Researcher: The target is an acetyltransferase from Legionella feeleii: MTIIRSAAKQDATALLPLLEQLGYPQNLEDIENRIALFTQQDVYGIAVAEHNKKIIACIAWSTSTIFVSSKIRIHVEALVVDNQYRGQGIGKKLMHFLEGYAKVFCPCIIDLTSGQRRAEDGSHDFYKKLGYLNEGSTAKLYFRKEL

The starting minibinder is: LSERLREIVKKVYEQAKEELRRLGLLTDDVRLSVGVEKDGEKYNAEIMIRNRKARVPFIAFDVPEEDVDAAFQAIKNGIIALYKEYMNQ

Co-folded model of the target and the binder:
Amino acid sequence: MTIIRSAAKQDATALLPLLEQLGYPQNLEDIENRIALFTQQDVYGIAVAEHNKKIIACIAWSTSTIFVSSKIRIHVEALVVDNQYRGQGIGKKLMHFLEGYAKVFCPCIIDLTSGQRRAEDGSHDFYKKLGYLNEGSTAKLYFRKEL
Amino acid sequence: LSERLREIVKKVYEQAKEELRRLGLLTDDVRLSVGVEKDGEKYNAEIMIRNRKARVPFIAFDVPEEDVDAAFQAIKNGIIALYKEYMNQ
């Protein structure tokens, strides 16, 4: 039985290996602080997938208004499934969980970015099969500067 | 839904509501929902607690019909503990 649920503060330890697999190793205190932020403010969200009480995946998101549109934007901040549990539809269930959550904000969009390295592990095909497009008006360049 | 499943949903709703009341967490702004949805040959069981501060869903996926009550008991116990934690933040 797989349960998808809102994250709890005690999930932080289980998230460390997931975030390391995603390529973003974190210390425990930083993850605890991020979970607190993402559970205490209504513009953020984080959920986990449990299989036999083991945390095997997570999804985190933020919501915002869009200056040039009446739509609400929901941005997927992270989606990771433990390598040992990939290919079992857990990522699809997490995205469906978020899409169900997002319905209260309609009209809305859900968007995300996916790095070139993740194209090699099939992540781009995964999102495309779920209806996430990077064509036409959705084909945008990503520009970034650290200060 | 079968009559058995409807009875399970009602029971779980009343159990969760009473547990929230005992904990002093059943405030006027609390909305509790309990539901089950067929997905192919199996069921998805959901409990949600929300208020002005939080929206806390628990969903058990791919539950065989004979296991729906046990799945609801598991997520009921989990969601009440988590909701209490959120309200203490």

Modeller: Every structure and outcome here is a computed prediction, not a laboratory measurement.

Researcher: What does R52K do to the binder?

Modeller: It ranks higher and becomes the template, the best design so far, on which further changes are made. Neither arginine nor lysine at this loop position keeps a contact with the target, so the contacts don't explain the gain.

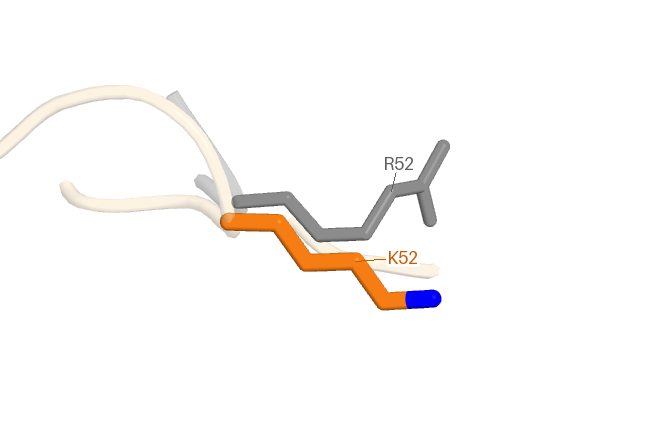
R52K, with the old side chain gray and the new one orange; target residues, blue in other close-ups, are too distant to appear. These views use one predicted model apiece and draw its polar contacts as dashes; the description keeps to bonds found in a majority of the models.

Researcher: What about I59L, in the binder's third strand?

Modeller: It is predicted to be severely damaging. Isoleucine pairs its backbone with target I4 and rests against target F97, whereas the leucine design cannot be placed reliably on the target. Leucine lacks the beta branching that favors strands, which may weaken the pairing.

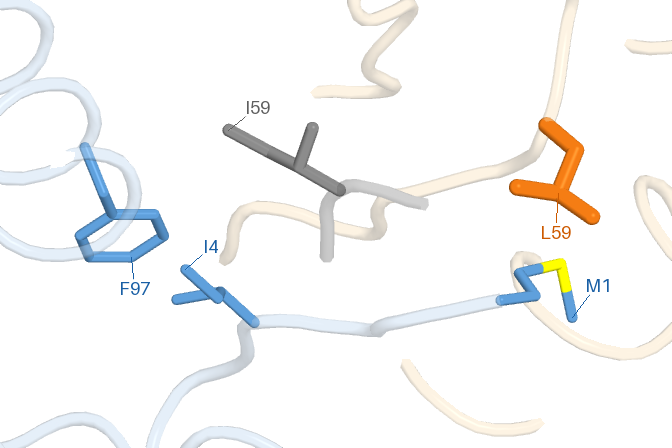
I59L overlaid on the earlier design's pose, with target M1, I4 and F97.

Researcher: And R55Y/L82G, in the third strand and second helix?

Modeller: The pair ranks lower. Tyrosine gives up arginine's contact with target Y101 and only grazes target S6. Glycine loses leucine's contacts with target S6 and A8, and binder Y86 lets go of target A7 and T39. Glycine may also loosen the helix, but neither change can be blamed alone.

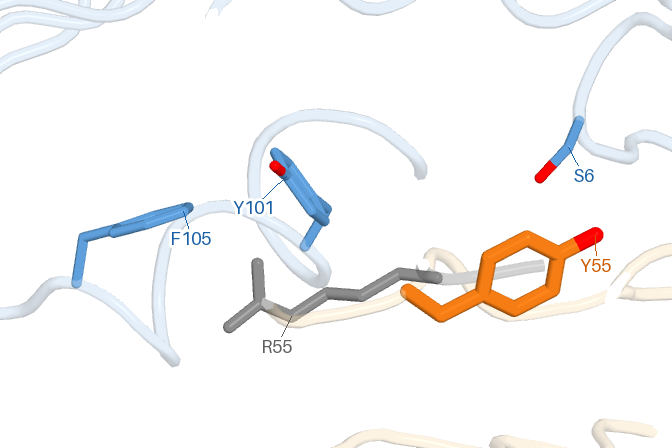
R55Y with target S6, Y101 and F105.

Researcher: How does F61R fare, farther along the third strand?

Modeller: It is expected to hurt. Arginine preserves the backbone pairing with target T2 and the packing against target I4 and K93, but loses target H96. An aromatic ring probably suits this patch better than a positive charge beside a lysine.

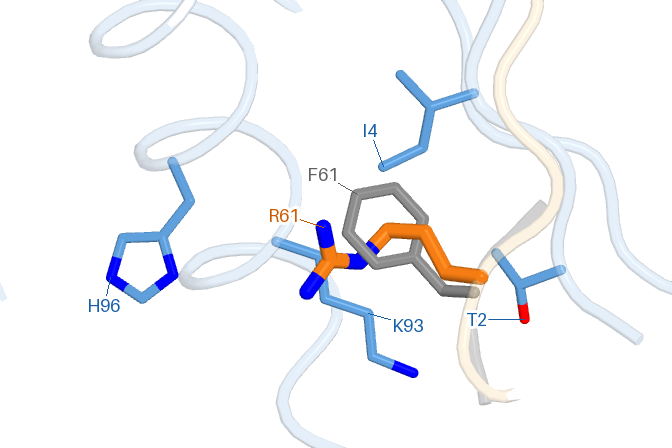
F61R among target T2, I4, K93 and H96.

Researcher: What happens with L82M?

Modeller: It ranks lower. Leucine lies against target S6 and A8, while methionine shifts to R5 and S6. The more compact, branched leucine may fit this stretch better.

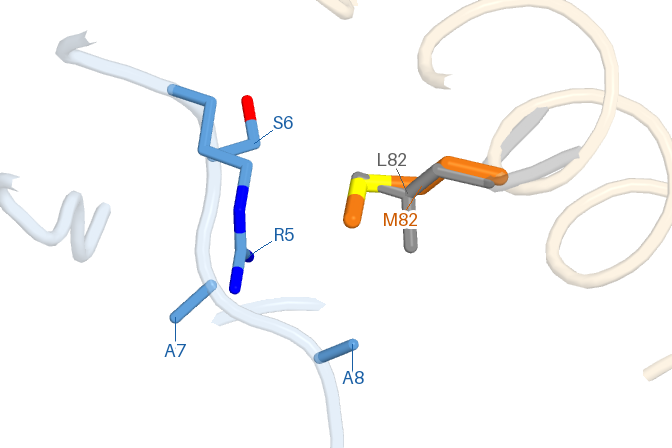
L82M beside target R5, S6, A7 and A8.

Researcher: And R55I?

Modeller: It is predicted to boost binding greatly, and becomes the template. Arginine meets only target Y101, whereas isoleucine nestles against Y101, V104 and F105 on a target helix, with a backbone hydrogen bond to target Q41. Binder R50 also reaches target V104. A nonpolar, strand-favoring side chain seems well matched to this hydrophobic patch.

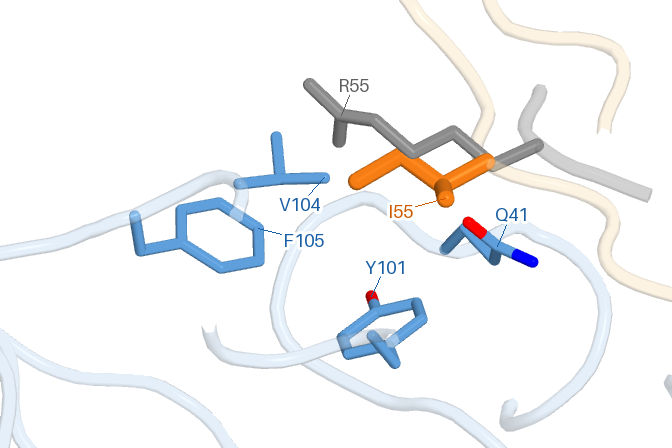
R55I with target Q41, Y101, V104 and F105.

Researcher: What comes of D62G/A71P?

Modeller: Together they are predicted to be damaging. Glycine removes the binder loop's salt bridge to target K93. Proline sits closer to target M1 than alanine does, but binder A60 loses that residue. The missing charge pair or proline's strain on the second helix could be responsible.

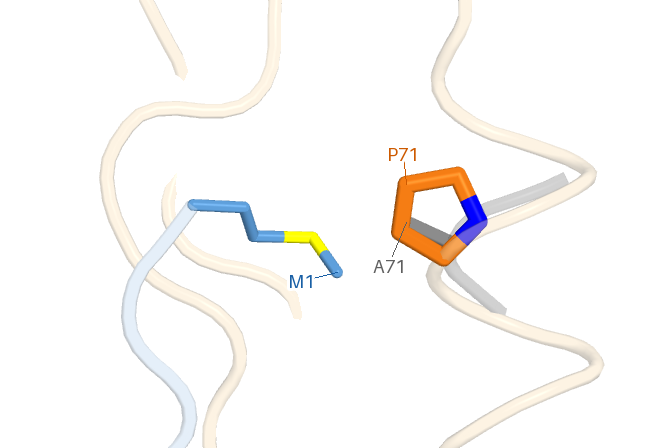
A71P next to target M1.

Researcher: And D62A/V63E, both in that loop?

Modeller: This design ranks far lower. The salt bridge to target K93 disappears, as does valine's contact with target M1, and neither replacement finds a lasting partner. Losing both a charge pair and a nonpolar contact is a plausible cause, though their shares are unknown.

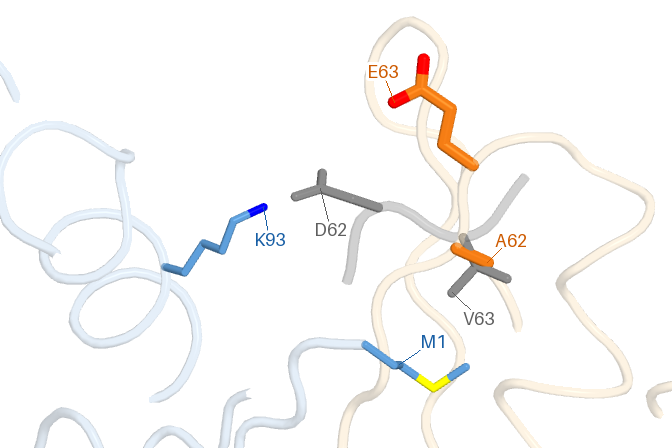
D62A/V63E with target M1 and K93.

Researcher: What does A71F do?

Modeller: It is expected to hurt badly. Alanine only brushes target M1, while phenylalanine presses against M1 and I3. However, binder A60 loses target M1, and binder E85 loses its hydrogen bond to target Q10. The bulky ring may push the surrounding interface out of position.

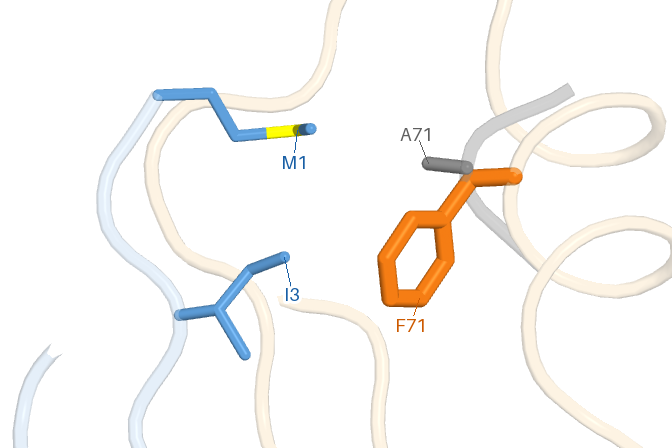
A71F beside target M1 and I3.

Researcher: How about E37Q, in the first strand?

Modeller: It is predicted to be tolerated, with no gain, so the template stays. Glutamate only skims target H96 and glutamine makes no persistent contact, so there seems little to lose.

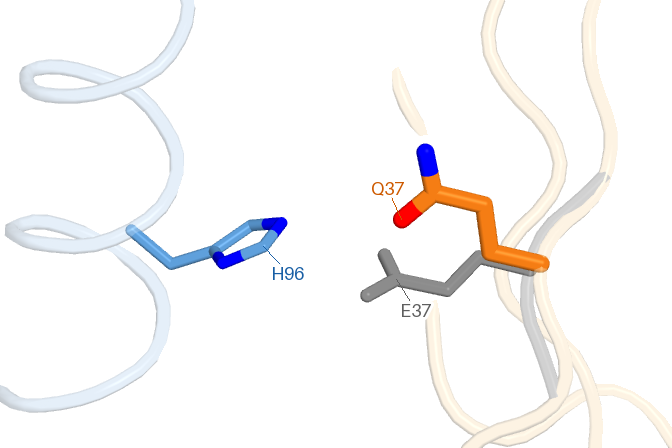
E37Q near target H96.

Researcher: And I59V?

Modeller: It ranks about level and isn't kept. Valine retains both the backbone pairing with target I4 and the contact with target F97. It is beta-branched like isoleucine and unlike leucine, which suggests that shape matters here beyond hydrophobicity.

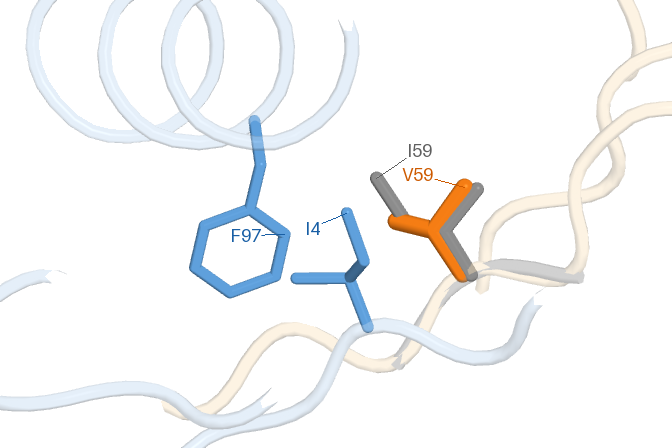
I59V with target I4 and F97.

Researcher: What about E85K, in the second helix?

Modeller: It is predicted to diminish binding. Glutamate's hydrogen bond to target Q10 gives way to a glancing contact. The new positive charge also sits near target K9, where repulsion is possible.

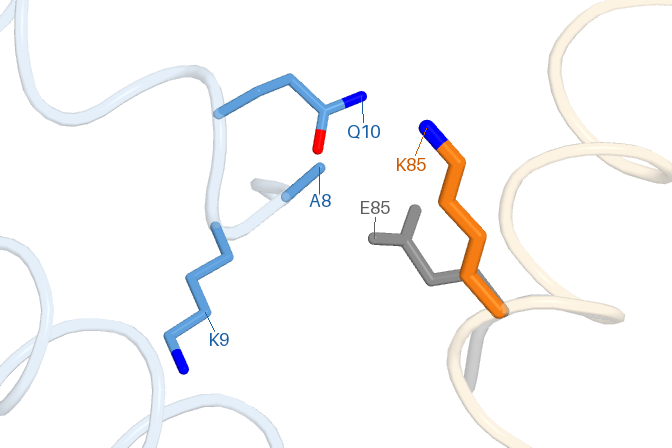
E85K beside target A8, K9 and Q10.

Researcher: How does A54Q fare, in the third strand?

Modeller: The ranking hardly moves, and alanine stays. It only grazes target Q41, while glutamine hydrogen bonds to the backbone of target T39. Other contacts go, including that of binder R50 with target V104, so gains and losses may cancel.

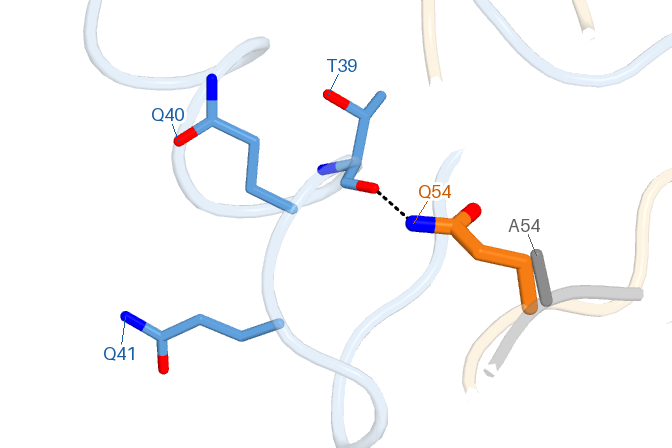
A54Q with target T39, Q40 and Q41.

Researcher: And E85S?

Modeller: It is predicted to be tolerated, leaving the template unchanged. Serine drops the hydrogen bond to target Q10 and makes no stable contact instead. That bond therefore looks dispensable, and lysine's penalty more likely comes from its charge or length.

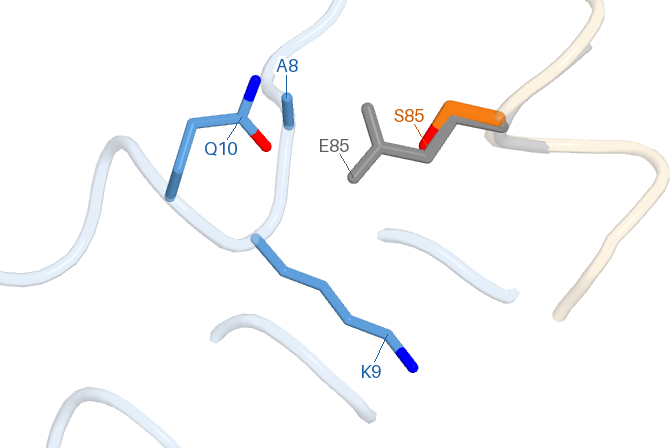
E85S near target A8, K9 and Q10.

Researcher: What does L82M do now that the template carries I55?

Modeller: It again ranks lower. This time methionine touches target A7 and A8 rather than S6 and A8, and binder Y86 also loses target S6. The preference for leucine holds in both backgrounds.

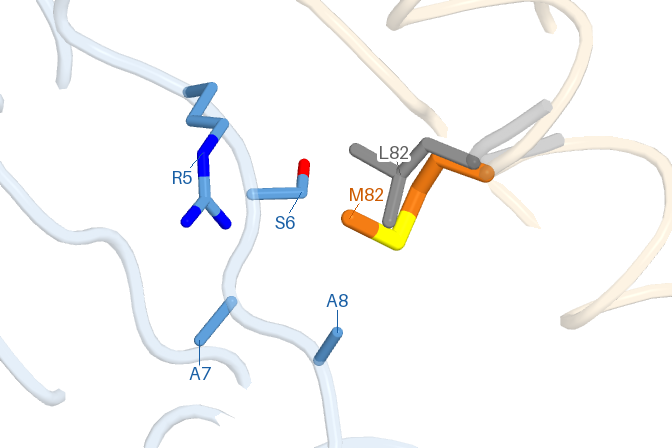
L82M with target R5, S6, A7 and A8.

Researcher: What about I75M/E85Q, both in the second helix?

Modeller: The pair is expected to be neutral and isn't carried forward. Methionine meets target I3 more fully than isoleucine does. Glutamine keeps the bond to target Q10, and also lies against target K9 and bonds to its backbone. Meanwhile binder F58 loses target I3 and binder Y86 loses target S6, perhaps offsetting those additions.

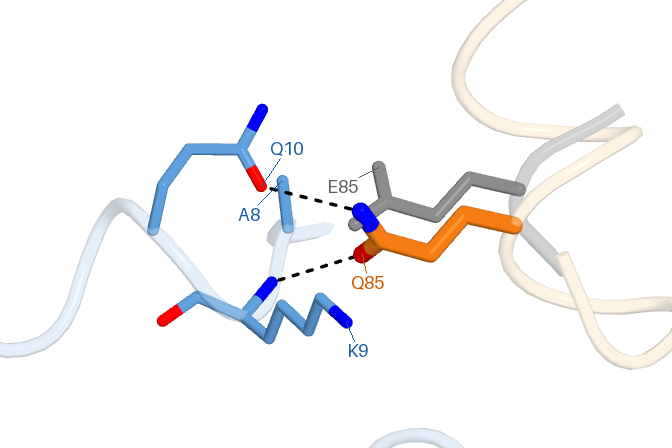
E85Q alongside target A8, K9 and Q10.

Researcher: And E37D?

Modeller: It ranks about the same, so glutamate remains. The shorter aspartate loses the faint touch on target H96, which again appears to matter little.

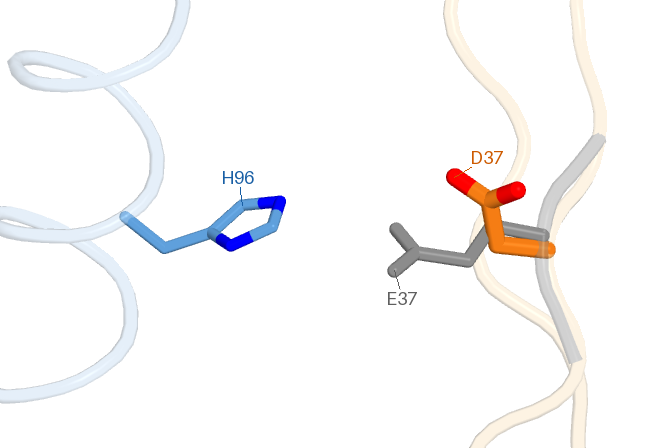
E37D near target H96.

Researcher: What happens with I55V/E85D?

Modeller: The combination is predicted to be tolerated but doesn't replace the template. Valine still covers target Y101, V104 and F105, without the backbone bond to target Q41, while aspartate scarcely reaches target Q10. Nonpolar coverage seems to be what counts at binder position 55.

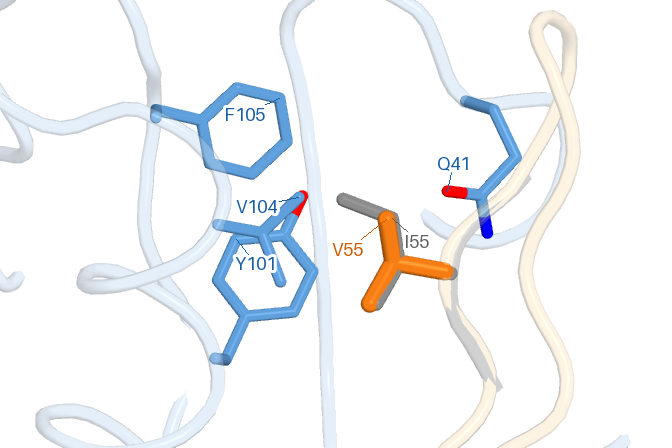
I55V with target Q41, Y101, V104 and F105.

Researcher: And P57M/F61Y, both in the third strand?

Modeller: This design is predicted to be advantageous and becomes the template. Methionine keeps proline's pairing with target S6 and adds backbone hydrogen bonding there, plausibly through the amide hydrogen that proline lacks. Its packing extends from target F97 to G100 and Y101. Tyrosine retains phenylalanine's contacts and adds hydrogen bonds to target H96 and the backbone of target K93 and F97. Both changes look useful, but neither is tested alone.

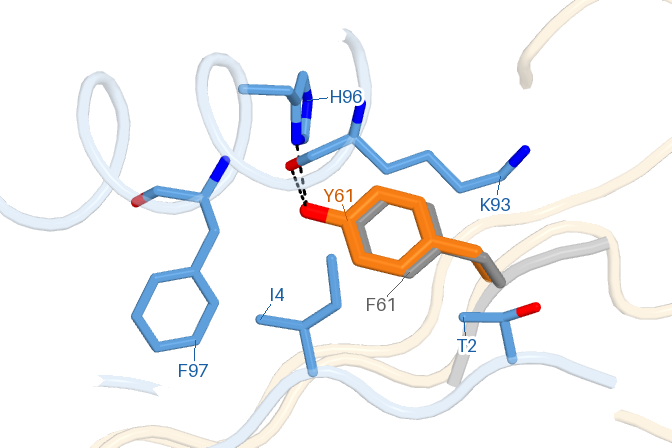
F61Y among target T2, I4, K93, H96 and F97.

Researcher: Which design is best overall?

Modeller: The one carrying R52K/R55I/P57M/F61Y, which ranks far higher than the start and has a confidently predicted interface. Its sequence is: LSERLREIVKKVYEQAKEELRRLGLLTDDVRLSVGVEKDGEKYNAEIMIRNKKAIVMFIAYDVPEEDVDAAFQAIKNGIIALYKEYMNQ

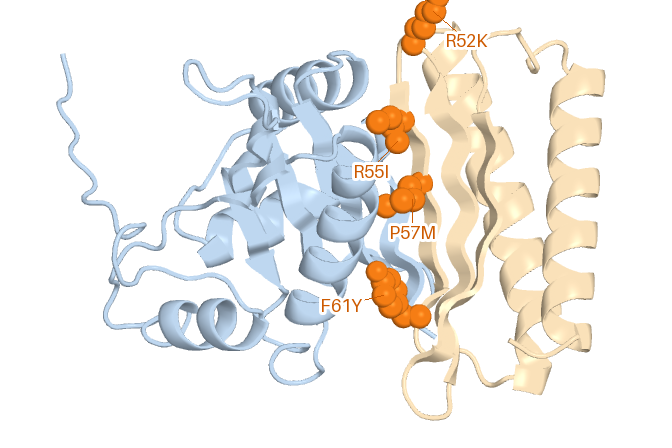
The final complex, with the target pale blue, the binder pale orange and the side chains that differ from the start as orange spheres.

Researcher: What does this target want from a binder?

Modeller: The predictions favor a strand whose positions 57, 59 and 61 pair with the backbone of target S6, I4 and T2, while its side chains cover the target helix from K93 to F105. On the binder, that means beta-branched, nonpolar residues at 55 and 59 and an aromatic ring at 61, with M57 and Y61 favored as a pair.

Around that strand, they favor keeping binder D62 opposite target K93, binder V63 against target M1, a small residue at 71 and leucine at 82. Binder positions 37, 54 and 85 accept some polar replacements without benefit.

They argue against leucine at binder position 59, arginine at 61, a bulky ring at 71, methionine at 82 and lysine at 85. Extra contacts at one position are no guarantee of a higher ranking, especially when the rest of the interface shifts.